A tryptophan sits on a loop of the bacterial Type VI secretion amidase effector 2 protein, in a site otherwise rich in arginines. This protein is the target, and the binder is an antibody Fv. Every structure and binding effect here, however plausible, is computed rather than measured.

Target sequence: MPYVYANAKALQDTEKVGNHHQCVELIQHYIRVGQASTWQQGAAVFGNKNIEVGTVIATFVNGRYPNHNSGNHAAFFLGQDTGGIWVMDQWKDDIAKPRVSKRYIRKLHNGSVRSDGTYIRMSNNAEAYFIVE

Starting Fv: VH: EVQLVQSGAEVKKPGSSVKVSCKASGGNFGDSDISWVRQAPGQGLEWMGGIYPGDDDTNYAQKFQGRVTITADESTSTAYMELSSLRSEDTAVYYCARDEDDTPTDLLRSWGQGTLVTVSS VL: NFMLTQPHSVSESPGKTVTISCTRSSGSLEGNEVYWYQQRPGSAPTTVIYRDKSAHSGVPDRFSGSIDSSSNSASLTISGLKTEDEADYYCQSFDDANEVMVFGGGTKLTVL

Heavy- and light-chain residues carry the prefixes H: and L:, while target residues, such as that tryptophan, W91, carry none. Numbering is sequential along each chain and follows no antibody scheme. Each round alters the working design, the best variant so far.

## Round 1: H:P104→M

H:P104, in CDR-H3, rests against W91. Swapping in methionine is predicted to make the Fv a stronger binder. H:M104 keeps W91 and also reaches H73 and R103, while H:D55 gains a hydrogen bond to the R121 backbone. A long, flexible, nonpolar side chain probably covers this surface better than proline. The substitution is kept.

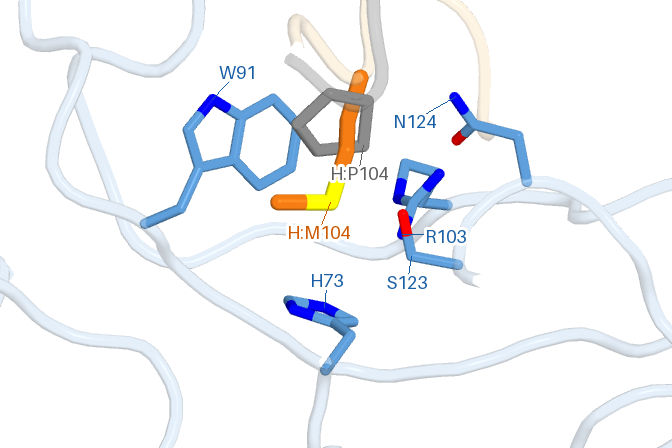
H:P104→M, with the old side chain gray, the new one orange, and target residues including H73, W91 and R103 blue. Here and below, any dashes link polar atoms that lie close in one sampled model; the text follows the consensus of the predictions, so the two can differ.

## Round 2: H:T103→D and L:F94→Q

The backbone of H:T103 in CDR-H3 hydrogen-bonds to N124, and L:F94 in CDR-L3 lies against R106. Relative to the working design, the pair makes a far poorer predicted binder. The variant cannot be placed reliably on the target, so contacts offer no explanation, and neither substitution can be blamed alone. Both are dropped.

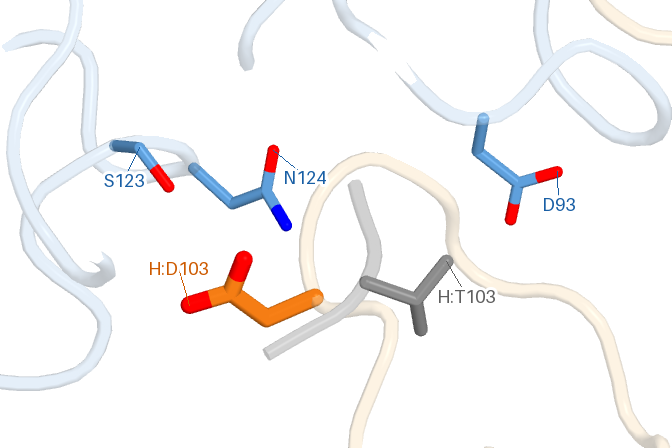
H:T103→D near target D93, S123 and N124.

## Round 3: L:D52→K

L:D52, in CDR-L2, forms a salt bridge with R99. According to the prediction, the lysine variant binds far better than the working design, and it is carried forward.

L:K52 has no lasting target contact. L:E33 gains a hydrogen bond to S101 and H:M104 meets S123, while L:R51 loses D13 and P98, and L:H56 loses I95. The positive charge may suit nearby E15, or the loops may settle more favorably, but the contacts leave the large gain unexplained.

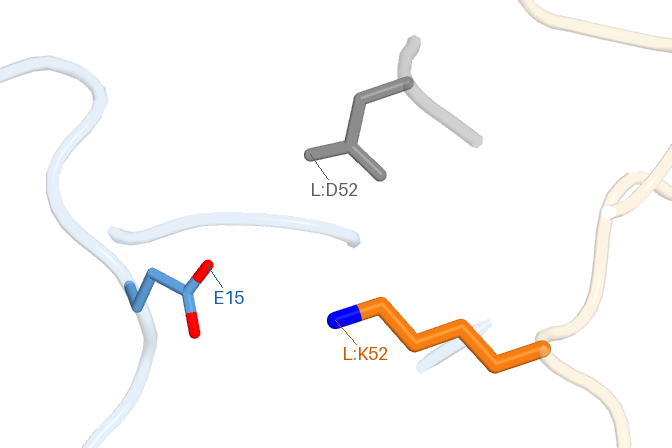
L:D52→K near target E15, with the old binder laid onto the new pose.

## Round 4: L:Y35→H

L:Y35, in CDR-L1, leans on A96 and hydrogen-bonds to its backbone. Once histidine is in place, the Fv is expected to bind far more loosely. No dependable pose emerges, but histidine is plausibly too short to reach where the tyrosine hydroxyl does. Tyrosine stays.

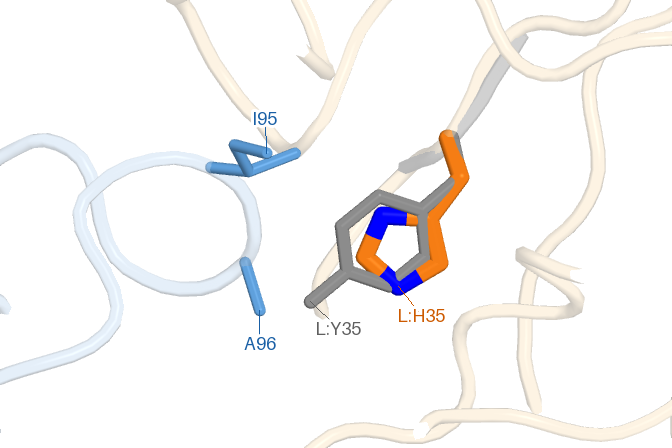
L:Y35→H beside target I95 and A96, with the variant laid onto the earlier pose.

## Round 5: H:D33→L and H:T103→S

H:D33, in CDR-H1, forms a salt bridge with R121, and H:T103 has its backbone hydrogen bond to N124. Introduce leucine and serine, and the result is an improvement in computed binding.

H:L33 finds no steady partner, and H:S103 only grazes D93. The pose shifts: H:D31 takes over the R114 salt bridge from H:D55 and lies against R121. H:D55 trades its hydrogen bond with the R121 backbone for one to N110, and H:M104 leaves S123. The gain may come from this rearrangement, and cannot be assigned to either substitution. Both are kept.

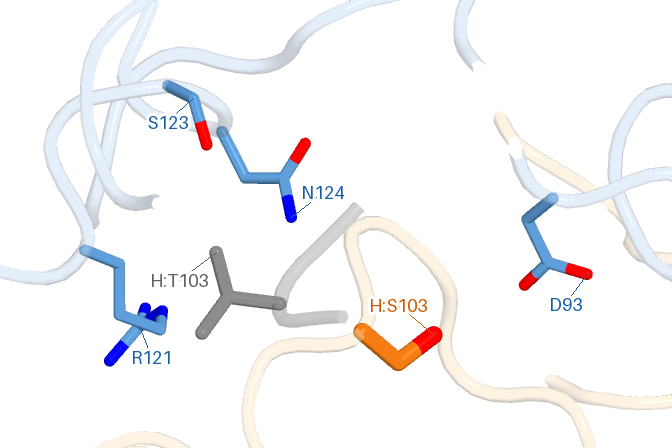
H:T103→S with target D93, R121, S123 and N124.

## Round 6: L:E33→W

L:E33, in CDR-L1, makes a salt bridge with R99 and a hydrogen bond to S101. With tryptophan, the modelled Fv appears to bind less tightly. The ring settles against P98, which seemingly does not repay the lost polar bonds. Glutamate stays.

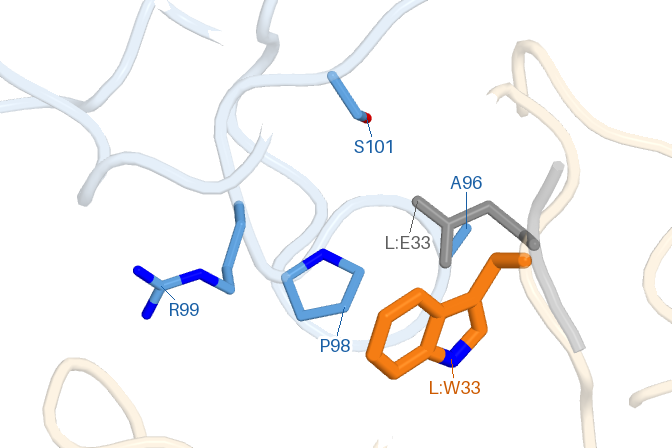
L:E33→W among target A96, P98, R99 and S101.

## Round 7: L:E33→Q

The same glutamate, partner to R99 and S101, becomes its neutral amide. Swapping in glutamine leaves a much weaker predicted binder. L:Q33 merely brushes W91, A96, K97 and R103. The backbone hydrogen bond to N124 passes from H:M104 to H:S103, while H:M104 meets S123 and L:F94 meets R106. Since size hardly changes, charge probably matters here, and tryptophan's packing may have softened the same loss. The variant is dropped.

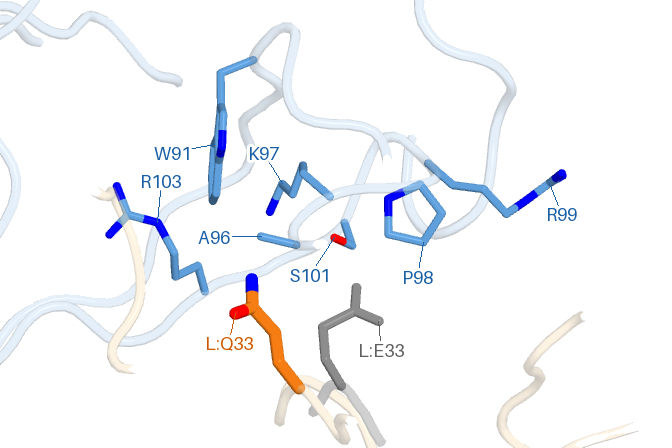
L:E33→Q with target residues including W91, K97, R99 and S101.

## Round 8: H:R109→N

H:R109, in CDR-H3, forms a salt bridge with D93. Relative to the working design, asparagine makes the Fv a far poorer binder in the model. It holds no stable target contact, presumably lacking both the length and the charge to engage D93. New contacts elsewhere, with target H109, S123 and N124, do not compensate. Arginine stays.

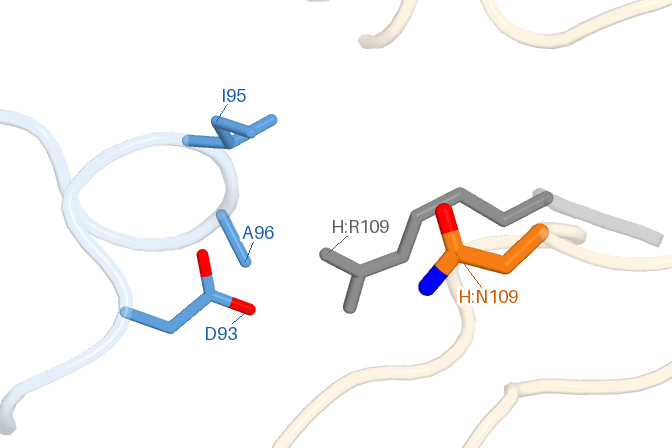
H:R109→N near target D93, I95 and A96.

## Round 9: H:L107→D

H:L107, in CDR-H3, makes only glancing contact with I95. According to the prediction, the aspartate variant binds far worse than the working design. Its placement is uncertain, so any reason is tentative: a charge may be costly beside nonpolar I95, or leucine may support the shape of its own loop. Leucine stays.

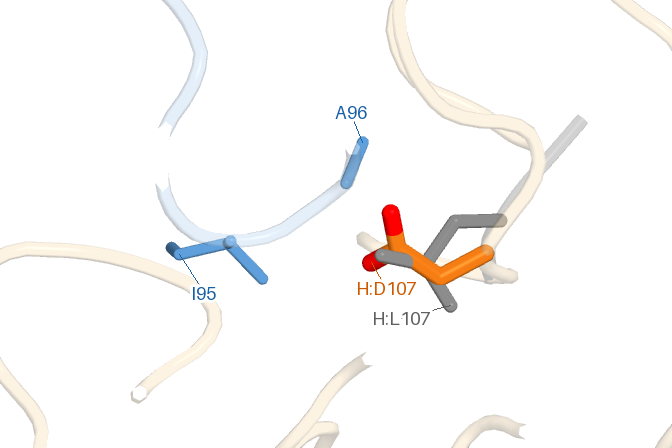
H:L107→D beside target I95 and A96, with the variant laid onto the earlier pose.

## Round 10: H:T105→W

H:T105, in CDR-H3, nestles against W91 and A96. Once tryptophan replaces it, predicted binding is much looser. H:W105 touches W91 and R103 but gives up A96. Contacts also change farther off, with H:D31 leaving R121 and H:D57 exchanging target H109 for N110. The bulky ring probably strains the fit across the interface. Threonine stays.

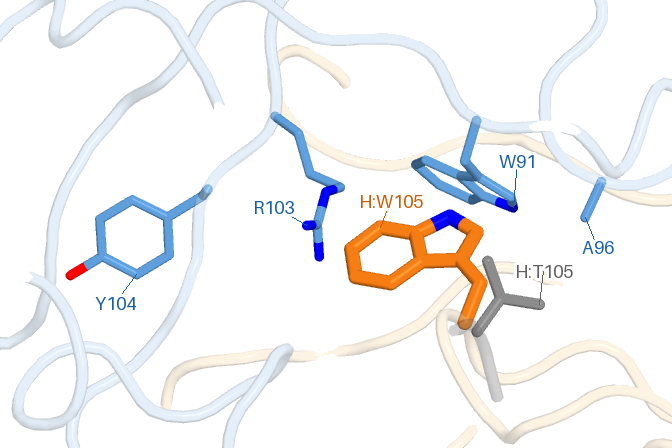
H:T105→W with target W91, A96, R103 and Y104.

## Round 11: H:D31→Y

H:D31, in CDR-H1, pairs with the charge of R114 and rests on R121. Introduce tyrosine, and what follows is a decline in modelled binding. H:Y31 has no persistent contact, H:D55 loses N110, and H:D57 loses target H109. An acid likely suits these arginines better than a neutral ring does. Aspartate stays.

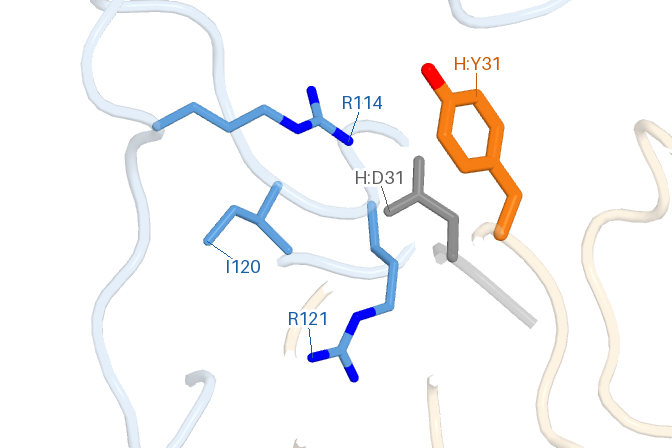
H:D31→Y near target R114, I120 and R121.

## Round 12: H:D102→S and H:M104→I

In CDR-H3, H:D102 touches S70, while H:M104 lies against H73 and W91 and hydrogen-bonds through its backbone to N124. With serine and isoleucine, the Fv is predicted to bind far less tightly. In a shifted pose, the H:S102 backbone takes the N124 bond and H:I104 meets only A96. Lost aromatic packing is a plausible cause, though the substitutions are not separated. Neither is kept.

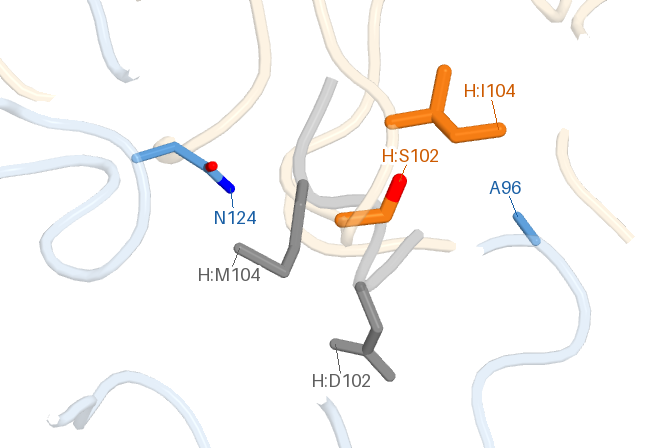
H:M104→I and H:D102→S near target A96 and N124, with the old binder laid onto the new pose.

## Round 13: L:E99→D

L:E99, in CDR-L3, sits against target R106 and H109, with a salt bridge to the first and a hydrogen bond to the second. Swapping in aspartate is expected to leave an about equally good binder. All these contacts persist, suggesting that either acid is long enough. The working design is unchanged.

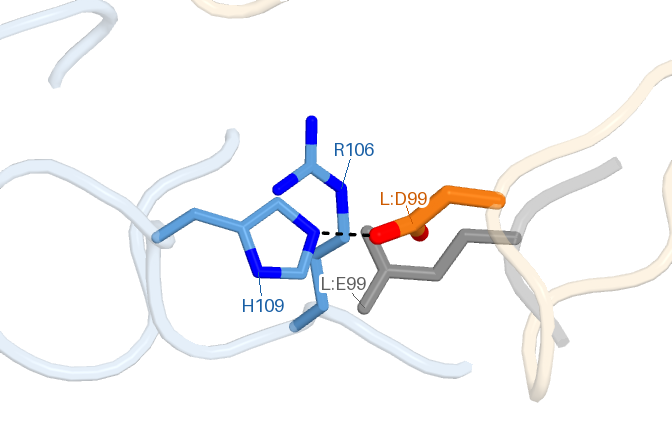
L:E99→D with target R106 and H109.

## Round 14: H:D57→Y and H:M104→P

H:D57, in CDR-H2, touches target H109 and forms a salt bridge with R121, while H:M104 engages H73, W91 and N124. Relative to the working design, the pair gives a poorer computed binder. The pose is different: H:Y57 keeps H109 without the salt bridge, and H:P104 meets W91, A96 and K97. This agrees with round 1's preference for methionine, but tyrosine's share is unknown. Both are dropped.

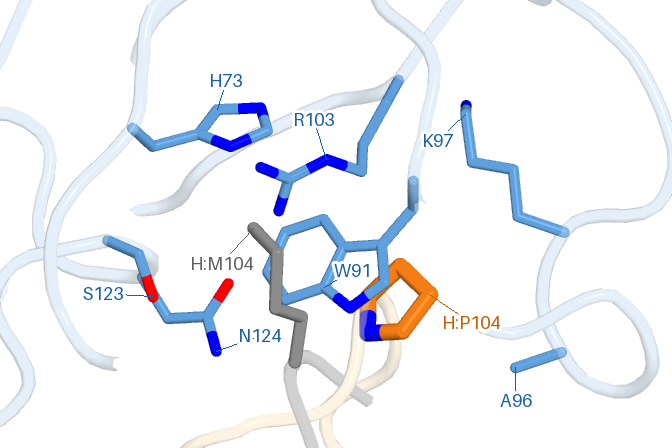
H:M104→P with target residues including H73, W91, A96 and K97.

## Round 15: H:M104→D

The methionine that contacts H73, W91 and N124 now changes alone. According to the prediction, the aspartate variant binds much worse than the working design. The Fv adopts a different pose, in which H:D104 has no regular partner. A short, charged side chain is probably a poor match for the aromatic surface. Methionine stays.

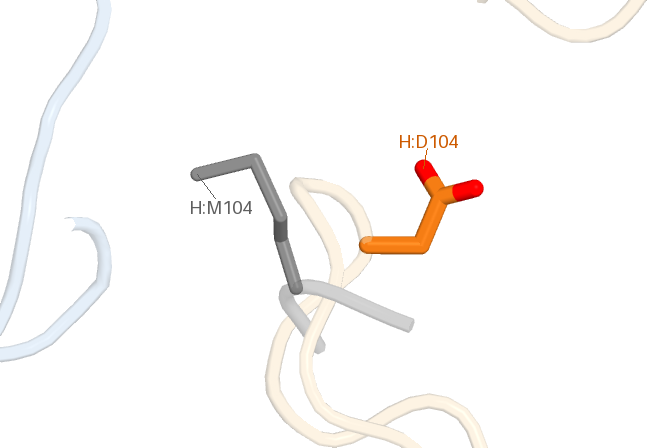
H:M104→D, with the old binder laid onto the new pose and no target residue close enough to draw.

## Round 16: H:D56→Q

H:D56, in CDR-H2, hydrogen-bonds to N110 through its backbone. Once glutamine is in place, the modelled Fv binds about as before. H:Q56 only skims N110, so this position seems to contribute little through its side chain. The working design is unchanged.

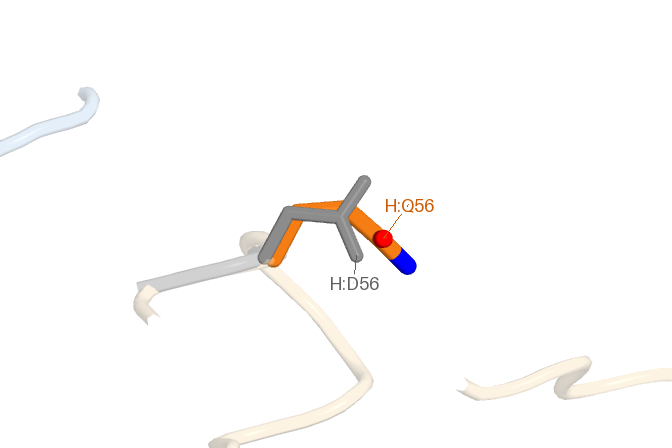
H:D56→Q, with no target residue close enough to draw.

## The best design

The working design from round 5 ranks best overall. It carries H:D33→L, H:T103→S, H:P104→M and L:D52→K, and is predicted to bind far better than the start, with a confidently modelled interface.

Final Fv: VH: EVQLVQSGAEVKKPGSSVKVSCKASGGNFGDSLISWVRQAPGQGLEWMGGIYPGDDDTNYAQKFQGRVTITADESTSTAYMELSSLRSEDTAVYYCARDEDDSMTDLLRSWGQGTLVTVSS VL: NFMLTQPHSVSESPGKTVTISCTRSSGSLEGNEVYWYQQRPGSAPTTVIYRKKSAHSGVPDRFSGSIDSSSNSASLTISGLKTEDEADYYCQSFDDANEVMVFGGGTKLTVL

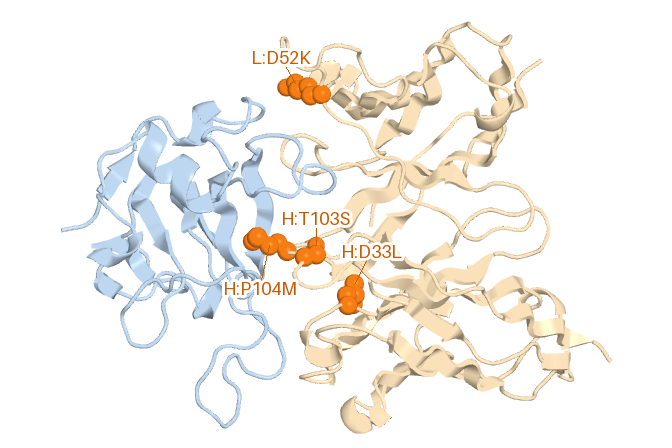
The whole final complex, with the target pale blue, the binder pale orange, and side chains that differ from the start as orange spheres.

## What this target wants

At W91, the predictions favor a flexible nonpolar side chain, H:M104, that also reaches H73, with compact H:T105 beside it. Along the same target loop, they favor a long positive side chain, H:R109, for D93, tyrosine L:Y35 for A96, and nonpolar H:L107 near I95.

Around this center they favor acids facing arginines, most clearly L:E33 at R99 and H:D31 at R114. Either acid serves at L:99 opposite R106. H:D55 and H:D57 pair with R121, though neither is tested alone. A salt bridge is not automatically an asset: at L:52, a lysine with no steady contact ranks far above an aspartate paired with R99.

The predictions argue against acids at H:104 or H:107, a bulky ring at H:105, histidine at L:35, and neutral replacements for L:E33, H:D31 or H:R109.